# Side-chain requirements of a minibinder against a bacterial DUF305 protein

A protein surface that mixes hydrocarbon with charge poses a double problem: a binder must cover the nonpolar groups without stranding the polar ones away from water or a partner. The target here, a bacterial DUF305 domain-containing protein, presents such a surface across its helices and loops. The starting design is a 93-residue minibinder that meets it with two helices. Every structure and binding outcome described here is computed rather than measured.

Target sequence: MANAKQIANAVAGSYGKDAGDGLLKLLAGHWGAVKALTDSAKSKSVAGEDKAMNDLGMNAGAIAKFLAGANPNWKESDLDSALLMHGGDHRKQVDLMMSRAPKGEQGAAWTEMQHHMDMIADALADGIAKQFPDKAN

Starting binder sequence: MLSKRLRRLRRLIIFALLIKEMVQAYFFFEQIFLRAKIIIAEENNDGPEELEKLKKELEKAMKLAKKVMKKMMKKLEKLEKELEEAEEEEEEE

Predicted structure:
Amino acid sequence: MANAKQIANAVAGSYGKDAGDGLLKLLAGHWGAVKALTDSAKSKSVAGEDKAMNDLGMNAGAIAKFLAGANPNWKESDLDSALLMHGGDHRKQVDLMMSRAPKGEQGAAWTEMQHHMDMIADALADGIAKQFPDKAN
Amino acid sequence: MLSKRLRRLRRLIIFALLIKEMVQAYFFFEQIFLRAKIIIAEENNDGPEELEKLKKELEKAMKLAKKVMKKMMKKLEKLEKELEEAEEEEEEE
């Protein structure tokens, strides 16, 4: 997975190889839970979706804890709440896709997810800037 | 066989969704570091030319991400339609 390695390398530049590898492992857990969610939605298994959402939430907590440990300017509770919201965006998007909802509705869910991602990116960027004020590159 | 085709299409859709999430995550992290550069430039009063350059870089990254993600979502839509057609064929047989 070339893109996952690129993510790990970007993080390693500021936080070291162990942090990059650790985040990659947690992202793999995130993607695994999304896969389980998608599988359950395709098989119309609400119980499977609920389990996948629980796994996604546990993984989000682990990501929040990992990130908060790496940067004191990132508050664990804020990250956890934001990542749980992101997980809900996944479920909404997958449910709309599998139900073949109107493309406008699917597009709106996508736009909302991107808005939430922008908010998270801004929050993470604030913490990086505070921790490494001389790393403009 | 139709059963093999159906399983292949299901795996392709799931795989495409995972690739989409990984590509989105890549663009997400790229944009985080660009946003951090902008914040640092603002705090250092590096001047309007440097700030504008960084803001244009972020805009360019965001536009590229939007284009790539739109293409990937269209690919997913096509695979969904192929799966629907395969499911209808299986029901007839």

Each round mutates the running best, initially the starting design. All mutations are in the binder.

## The target's C-terminal helix and the rim of the site

Round 1 combines p.Ala36Asp and p.Met73Leu, and predicted binding is judged worse than that of the starting design. Before mutation, binder Ala36 lies against target Ala125 and Ile128, while binder Met73, on the second helix, touches target Trp110. The variant cannot be placed reliably, so its contacts are unknown. Burying a carboxylate among nonpolar groups is a plausible cost, but the two mutations are not tested apart. Neither is kept.

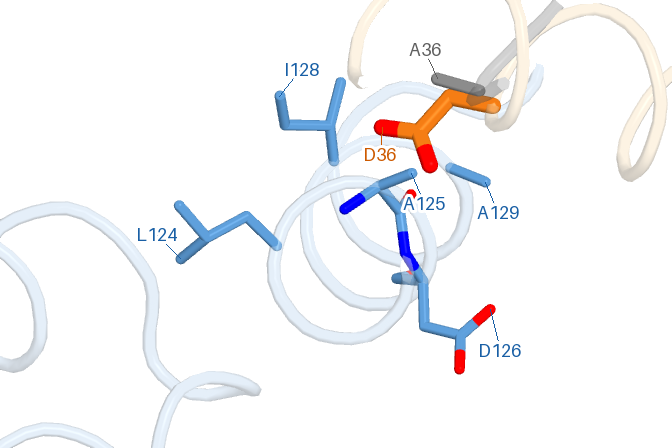
Binder p.Ala36Asp, overlaid on the earlier pose near target Ala125 and Ile128, with the old side chain gray, the new one orange and target residues blue. Only one of the repeated predictions is pictured each time, with dashes for its possible hydrogen bonds; the text follows the consensus of the predictions, so the two can differ.

Round 2 introduces p.Arg10Asn and p.Asn44Arg, and binding to the target is predicted to improve. The positions lie toward opposite ends of the binder's first helix. Binder Asn10 keeps the arginine's contact with target Lys42 and adds a hydrogen bond, while removing a positive charge beside that lysine. Binder Asn44 only grazes target Pro133, whereas the longer Arg44 hydrogen-bonds to the backbone of target Asp134. Either change could account for the gain, and both are carried forward.

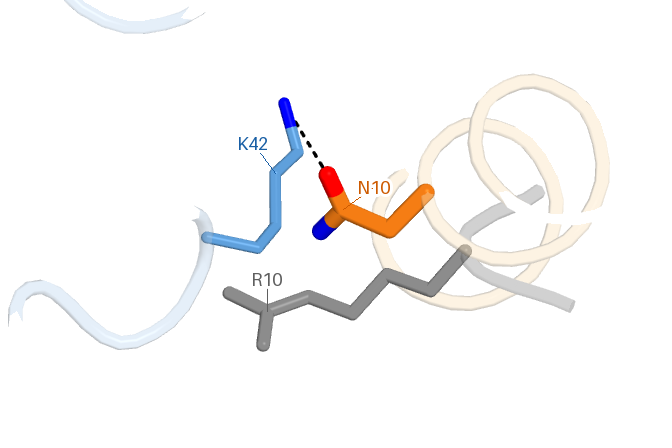
Binder p.Arg10Asn beside target Lys42.

In round 3, the p.Met22Lys variant is predicted to perform better than the running best. Binder Met22 contacts target Met1 and Trp31, and the lysine retains only Trp31. Binder Leu18 also loses target Trp31, and binder Lys37 loses target Asn137. Lysine can lay its methylene groups against an aromatic ring while leaving its charge in water, but these contact changes do not explain the gain. The mutation is retained.

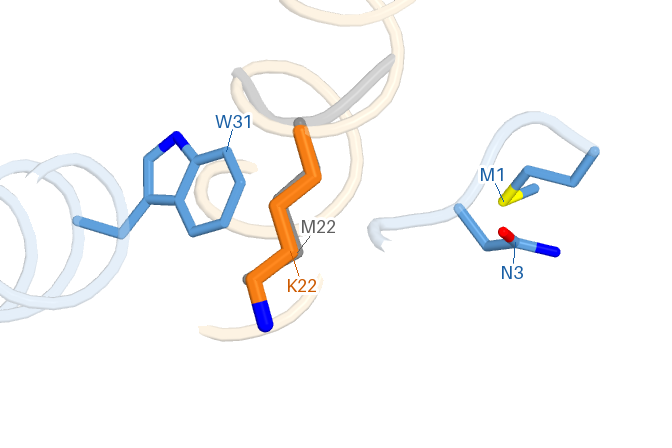
Binder p.Met22Lys with target Met1, Asn3 and Trp31.

## The target's N-terminal helices

Round 4 pairs p.Ile14Ala with p.Phe29Asn, and modelled binding is judged far worse than that of the running best. Binder Phe29 sits among target Ile7, Val11, Leu23 and Leu27, of which the small, polar asparagine reaches only Ile7. At binder position 14, contact shifts from target Thr38 to Lys42, and binder Asn10 now hydrogen-bonds to that lysine through its backbone instead. Uncovering the aliphatic cluster probably contributes, although the shortened side chain at 14 may matter too. Both mutations are discarded.

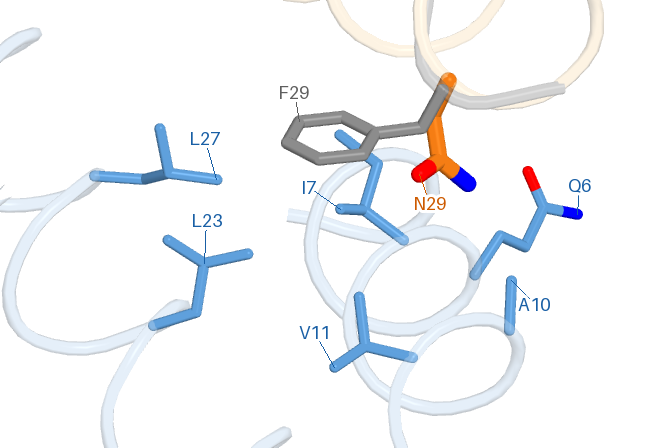
Binder p.Phe29Asn with target Ile7, Val11, Leu23 and Leu27.

## Polar margins and the surface around target His90

For round 5, with p.Glu43Pro and p.Leu83Val, binding is expected to deteriorate sharply. Binder Glu43 has no persistent partner on the target, and binder Leu83 only brushes target Lys42 and Arg100. The variant yields no dependable bound arrangement. With so little direct contact to lose, one reasonable inference is that proline, which lacks a backbone amide hydrogen, disrupts the first helix. Valine also suits helices less well than leucine. The pair is dropped.

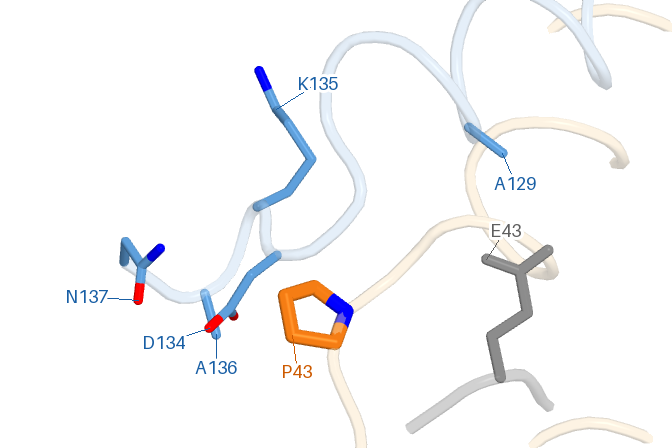
Binder p.Glu43Pro, superimposed on the earlier pose near target Ala129, Asp134 and Lys135.

In round 6, the p.Glu43Arg variant is predicted to perform on par with the running best. Unlike the glutamate, the arginine reaches target Ala129, resting against it and hydrogen-bonding to its backbone. An exposed hydrogen bond competes with water and restricts a flexible side chain, which may cancel its benefit. Binder Glu43 stays.

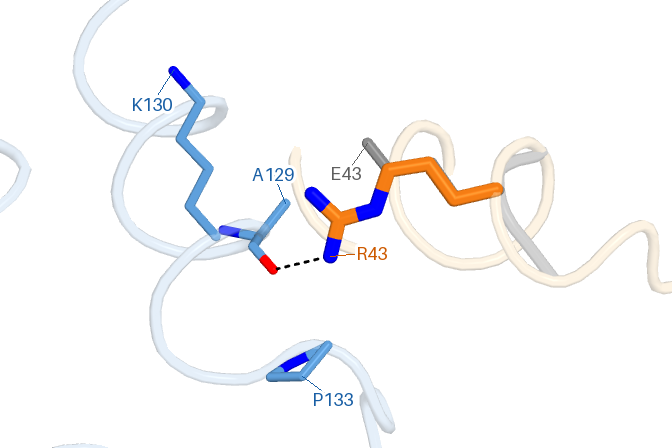
Binder p.Glu43Arg with target Ala129, Lys130 and Pro133.

Round 7 compares p.Glu77Asp with the running best, and computed binding is judged equivalent. Binder Glu77, on the second helix, makes only marginal contact with target Lys103 at this stage, while the shorter aspartate forms a salt bridge with it. The attraction may do little more than repay the cost of partly dehydrating both charges. The mutation is not adopted.

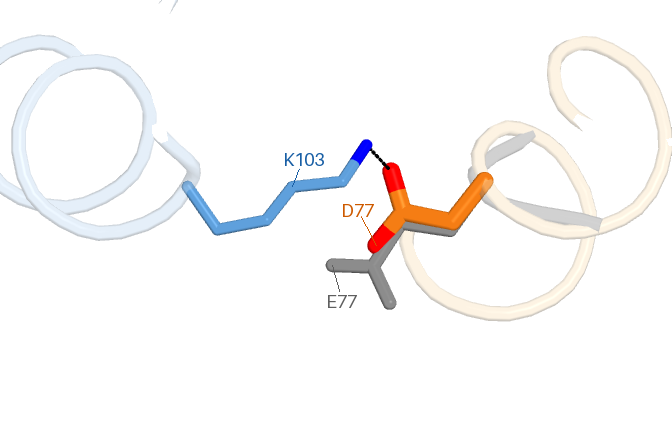
Binder p.Glu77Asp beside target Lys103.

Round 8 brings p.Glu21Arg and p.Glu80Lys, and predicted binding deteriorates greatly. Binder Glu21 touches target His90; the arginine keeps that contact, adds target Val34 and hydrogen-bonds to target Gln93. Binder Lys80 settles against target Met97, which the glutamate only skims, and hydrogen-bonds to target Gln106. Elsewhere, binder Gln24 gains a hydrogen bond to target Gln114, but binder Phe29 and Phe33 both lose target Val11. Disturbed nonpolar packing or the double charge reversal may outweigh the new bonds. Neither mutation is kept.

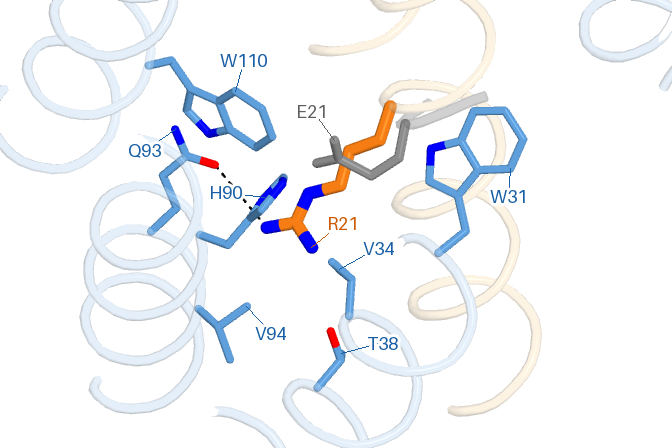
Binder p.Glu21Arg with target Val34, His90 and Gln93.

## The target's C-terminal helix and adjoining loop

In round 9, the p.Ile40Phe variant is predicted to perform far worse than the running best. Binder Ile40 fits against target Ala129, Pro133 and Lys135, where the helix gives way to a loop. No trustworthy placement emerges for the variant. Both side chains are hydrophobic, which suggests that the broad, rigid ring is a poor shape for this corner. The isoleucine remains.

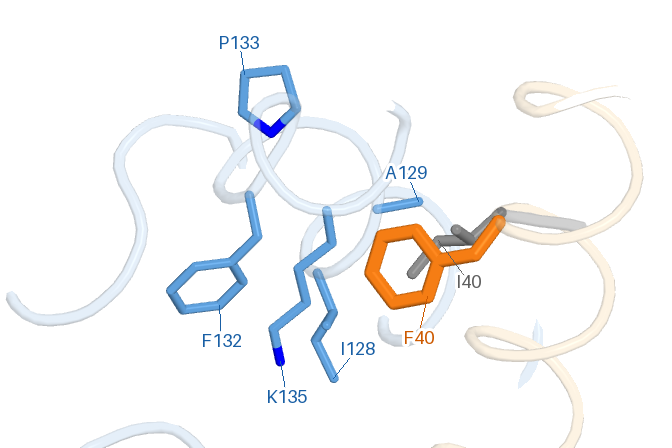
Binder p.Ile40Phe with target Ala129, Phe132, Pro133 and Lys135.

Round 10 sets p.Ile32Val against the running best, and its predicted binding is judged better. Binder Ile32 contacts target Ala121, Leu124 and Ala125. Valine, one carbon smaller, keeps the first two and gives up Ala125, while binder Phe29 loses target Val11. A smaller branched group may sit more comfortably against this alanine-rich helix, although the contacts alone do not show why it helps. Val32 joins the running best.

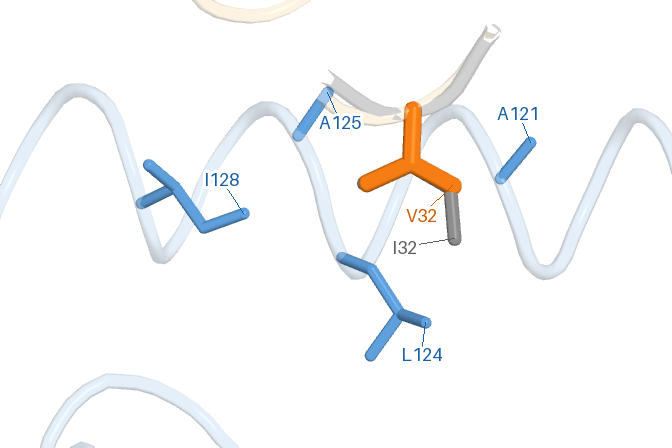
Binder p.Ile32Val with target Ala121, Leu124 and Ala125.

Round 11 applies p.Glu43Arg to the new running best, and modelled binding persists essentially unchanged. The glutamate again lacks a stable partner, and this time the arginine forms a salt bridge with target Asp126. Binder Gln24 meanwhile loses target Met117. Arginine thus finds different partners in different backgrounds without a clear benefit, as might be expected of a mobile side chain at the rim. It is not retained.

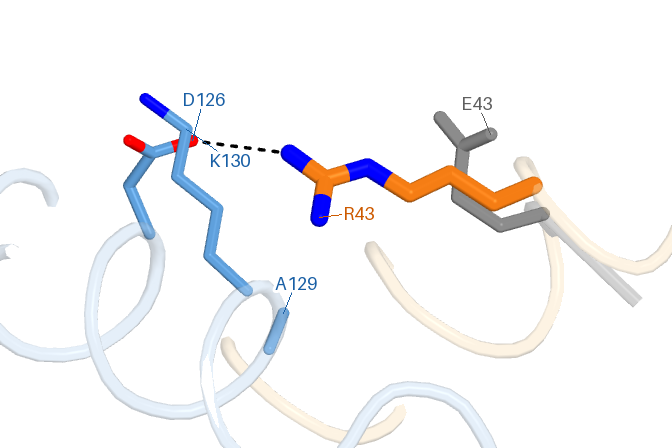
Binder p.Glu43Arg with target Asp126, Ala129 and Lys130.

## Along the binder's first helix

In round 12, the p.Leu17Ile variant is expected to perform about as well as the running best. Both isomers lie against target Met97, and binder Ile39 gains a contact with target Asp126. Binder position 17 appears to tolerate either branching pattern in an aliphatic group of this size. The leucine stays.

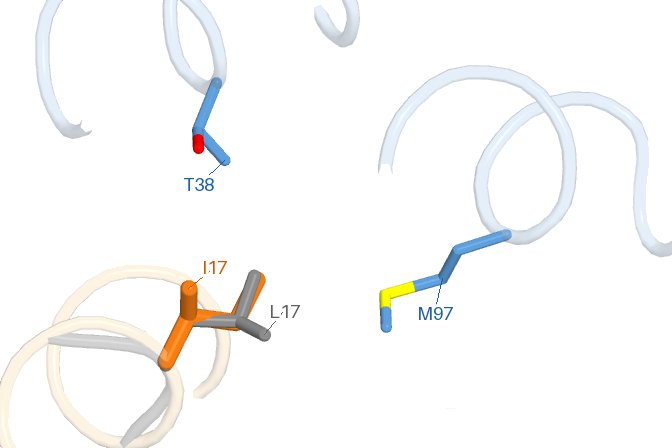
Binder p.Leu17Ile with target Thr38 and Met97.

Round 13 combines p.Glu21Ser and p.Ile40Arg, and computed binding is judged better than that of the running best. Binder position 21 exchanges its contact with target His90 for a hydrogen bond between serine and target Trp31. Binder Ile40 at this stage touches target Ala129 and Lys135, whereas the arginine lies along target Ala129 and Pro133 and hydrogen-bonds to target Asn137.

The surrounding contacts also shift. Binder Leu18 regains target Trp31, and binder Lys20 and the backbone of binder Lys37 form hydrogen bonds to target Gln93 and Asn137, respectively. Binder Gln24 loses target Trp110, and binder Arg44 loses its bond to target Asp134. A flexible arginine may follow the loop where phenylalanine cannot, but its contribution is not separable from the serine's. Both are carried forward.

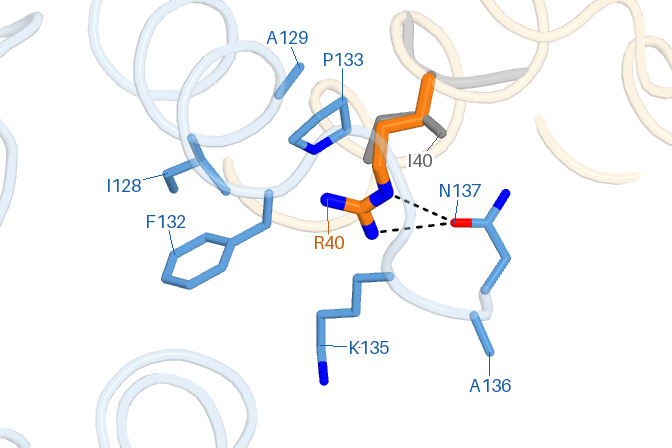
Binder p.Ile40Arg with target Ala129, Pro133 and Asn137.

For round 14, with p.Arg35Asn and p.Ile39Glu, binding is predicted to deteriorate severely. Binder Arg35 rests on target Ala121 and forms a salt bridge with target Asp122, while binder Ile39 covers target Ala125, Asp126 and Ala129. The variant's position on the target is too uncertain to assign contacts. Together, the mutations remove a positive charge and add a negative one beside these aspartates, so repulsion and lost packing are both plausible causes. The pair is rejected.

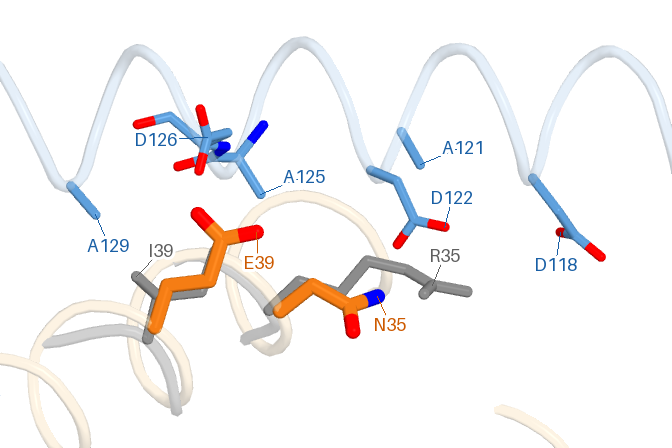
Binder p.Arg35Asn and p.Ile39Glu, overlaid on the earlier pose near target Asp122, Ala125 and Asp126.

## Binder aromatics near target Ile7

In round 15, the p.Phe29Ala variant is predicted to perform worse than the running best. The phenyl ring spans target Ile7, Leu23 and Leu27, but alanine reaches only Ile7. Binder Leu76 also loses target Trp110. This single mutation isolates a position changed in round 4 and suggests that a nonpolar side chain here also needs enough bulk to reach the leucines. Binder Phe29 is preserved.

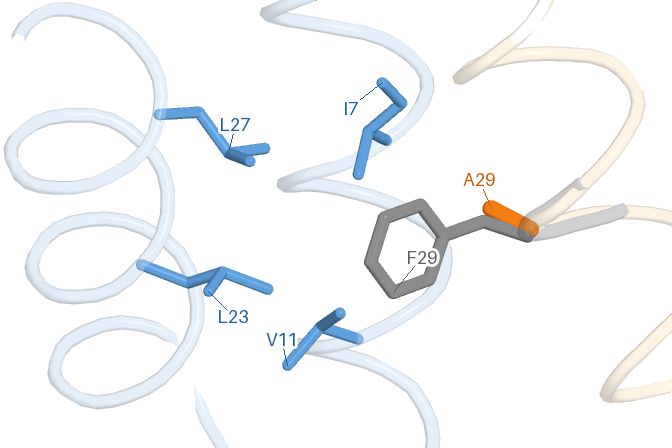
Binder p.Phe29Ala with target Ile7, Val11, Leu23 and Leu27.

Round 16 compares p.Tyr26Phe with the running best, and predicted binding is judged equivalent. Both rings contact target Gln6 and Ile7, while a neighbouring contact moves from target Ala2 to Asn3. The hydroxyl group therefore seems to contribute little. Binder Tyr26 stays.

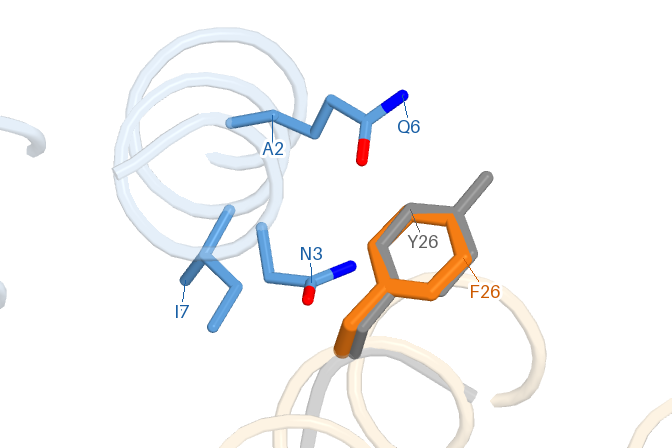
Binder p.Tyr26Phe with target Ala2, Asn3, Gln6 and Ile7.

## The interface as a whole

The overall best is the design from round 13, which is predicted to bind far better than the starting design and has a confidently modelled interface. It carries p.Arg10Asn, p.Glu21Ser, p.Met22Lys, p.Ile32Val, p.Ile40Arg and p.Asn44Arg.

Final binder sequence: MLSKRLRRLNRLIIFALLIKSKVQAYFFFEQVFLRAKIIRAEERNDGPEELEKLKKELEKAMKLAKKVMKKMMKKLEKLEKELEEAEEEEEEE

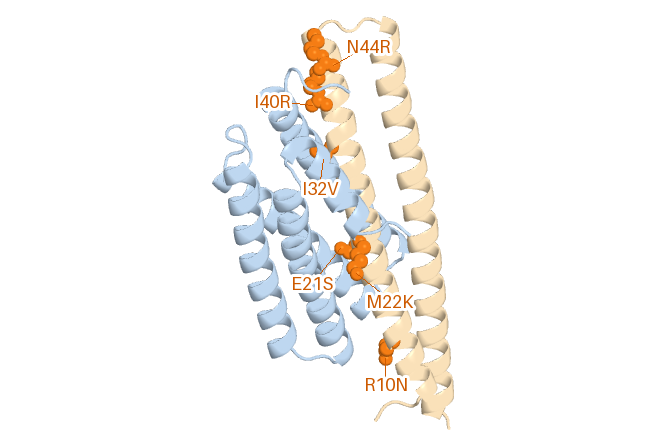
The whole final complex, with the target pale blue, the binder pale orange and side chains that differ from the start shown as orange spheres.

The predictions favor a nonpolar core on the binder's first helix, with a large hydrophobic group such as Phe29 reaching target Ile7, Leu23 and Leu27. Binder Phe28 and Phe33 extend this core toward target Met117 and Ile128, respectively, although neither is varied. Against the target's alanine-rich C-terminal helix, compact side chains are favored: valine at binder position 32 and, less certainly, alanine at 36.

Around the core, the predictions favor binder Lys22 beside target Trp31. On the evidence of paired mutations, they also favor small hydrogen-bonding groups at binder positions 10 and 21, and long, flexible donors at 40 and 44 along the target's terminal loop. Similar evidence supports keeping binder Arg35 and Ile39 opposite target Asp122 and Asp126. The binder's second helix supplies Met73 and Leu76 against target Trp110, and glutamates against target Arg100.

The changes to avoid are shrinking binder Phe29 and placing phenylalanine at binder position 40. More tentatively, the predictions disfavor acids at binder positions 36 and 39, proline at 43, and simultaneous charge reversals at 21 and 80. Extra polar contacts from binder positions 43 and 77 bring no clear predicted gain, so preserving the fit of the core takes priority over adding them.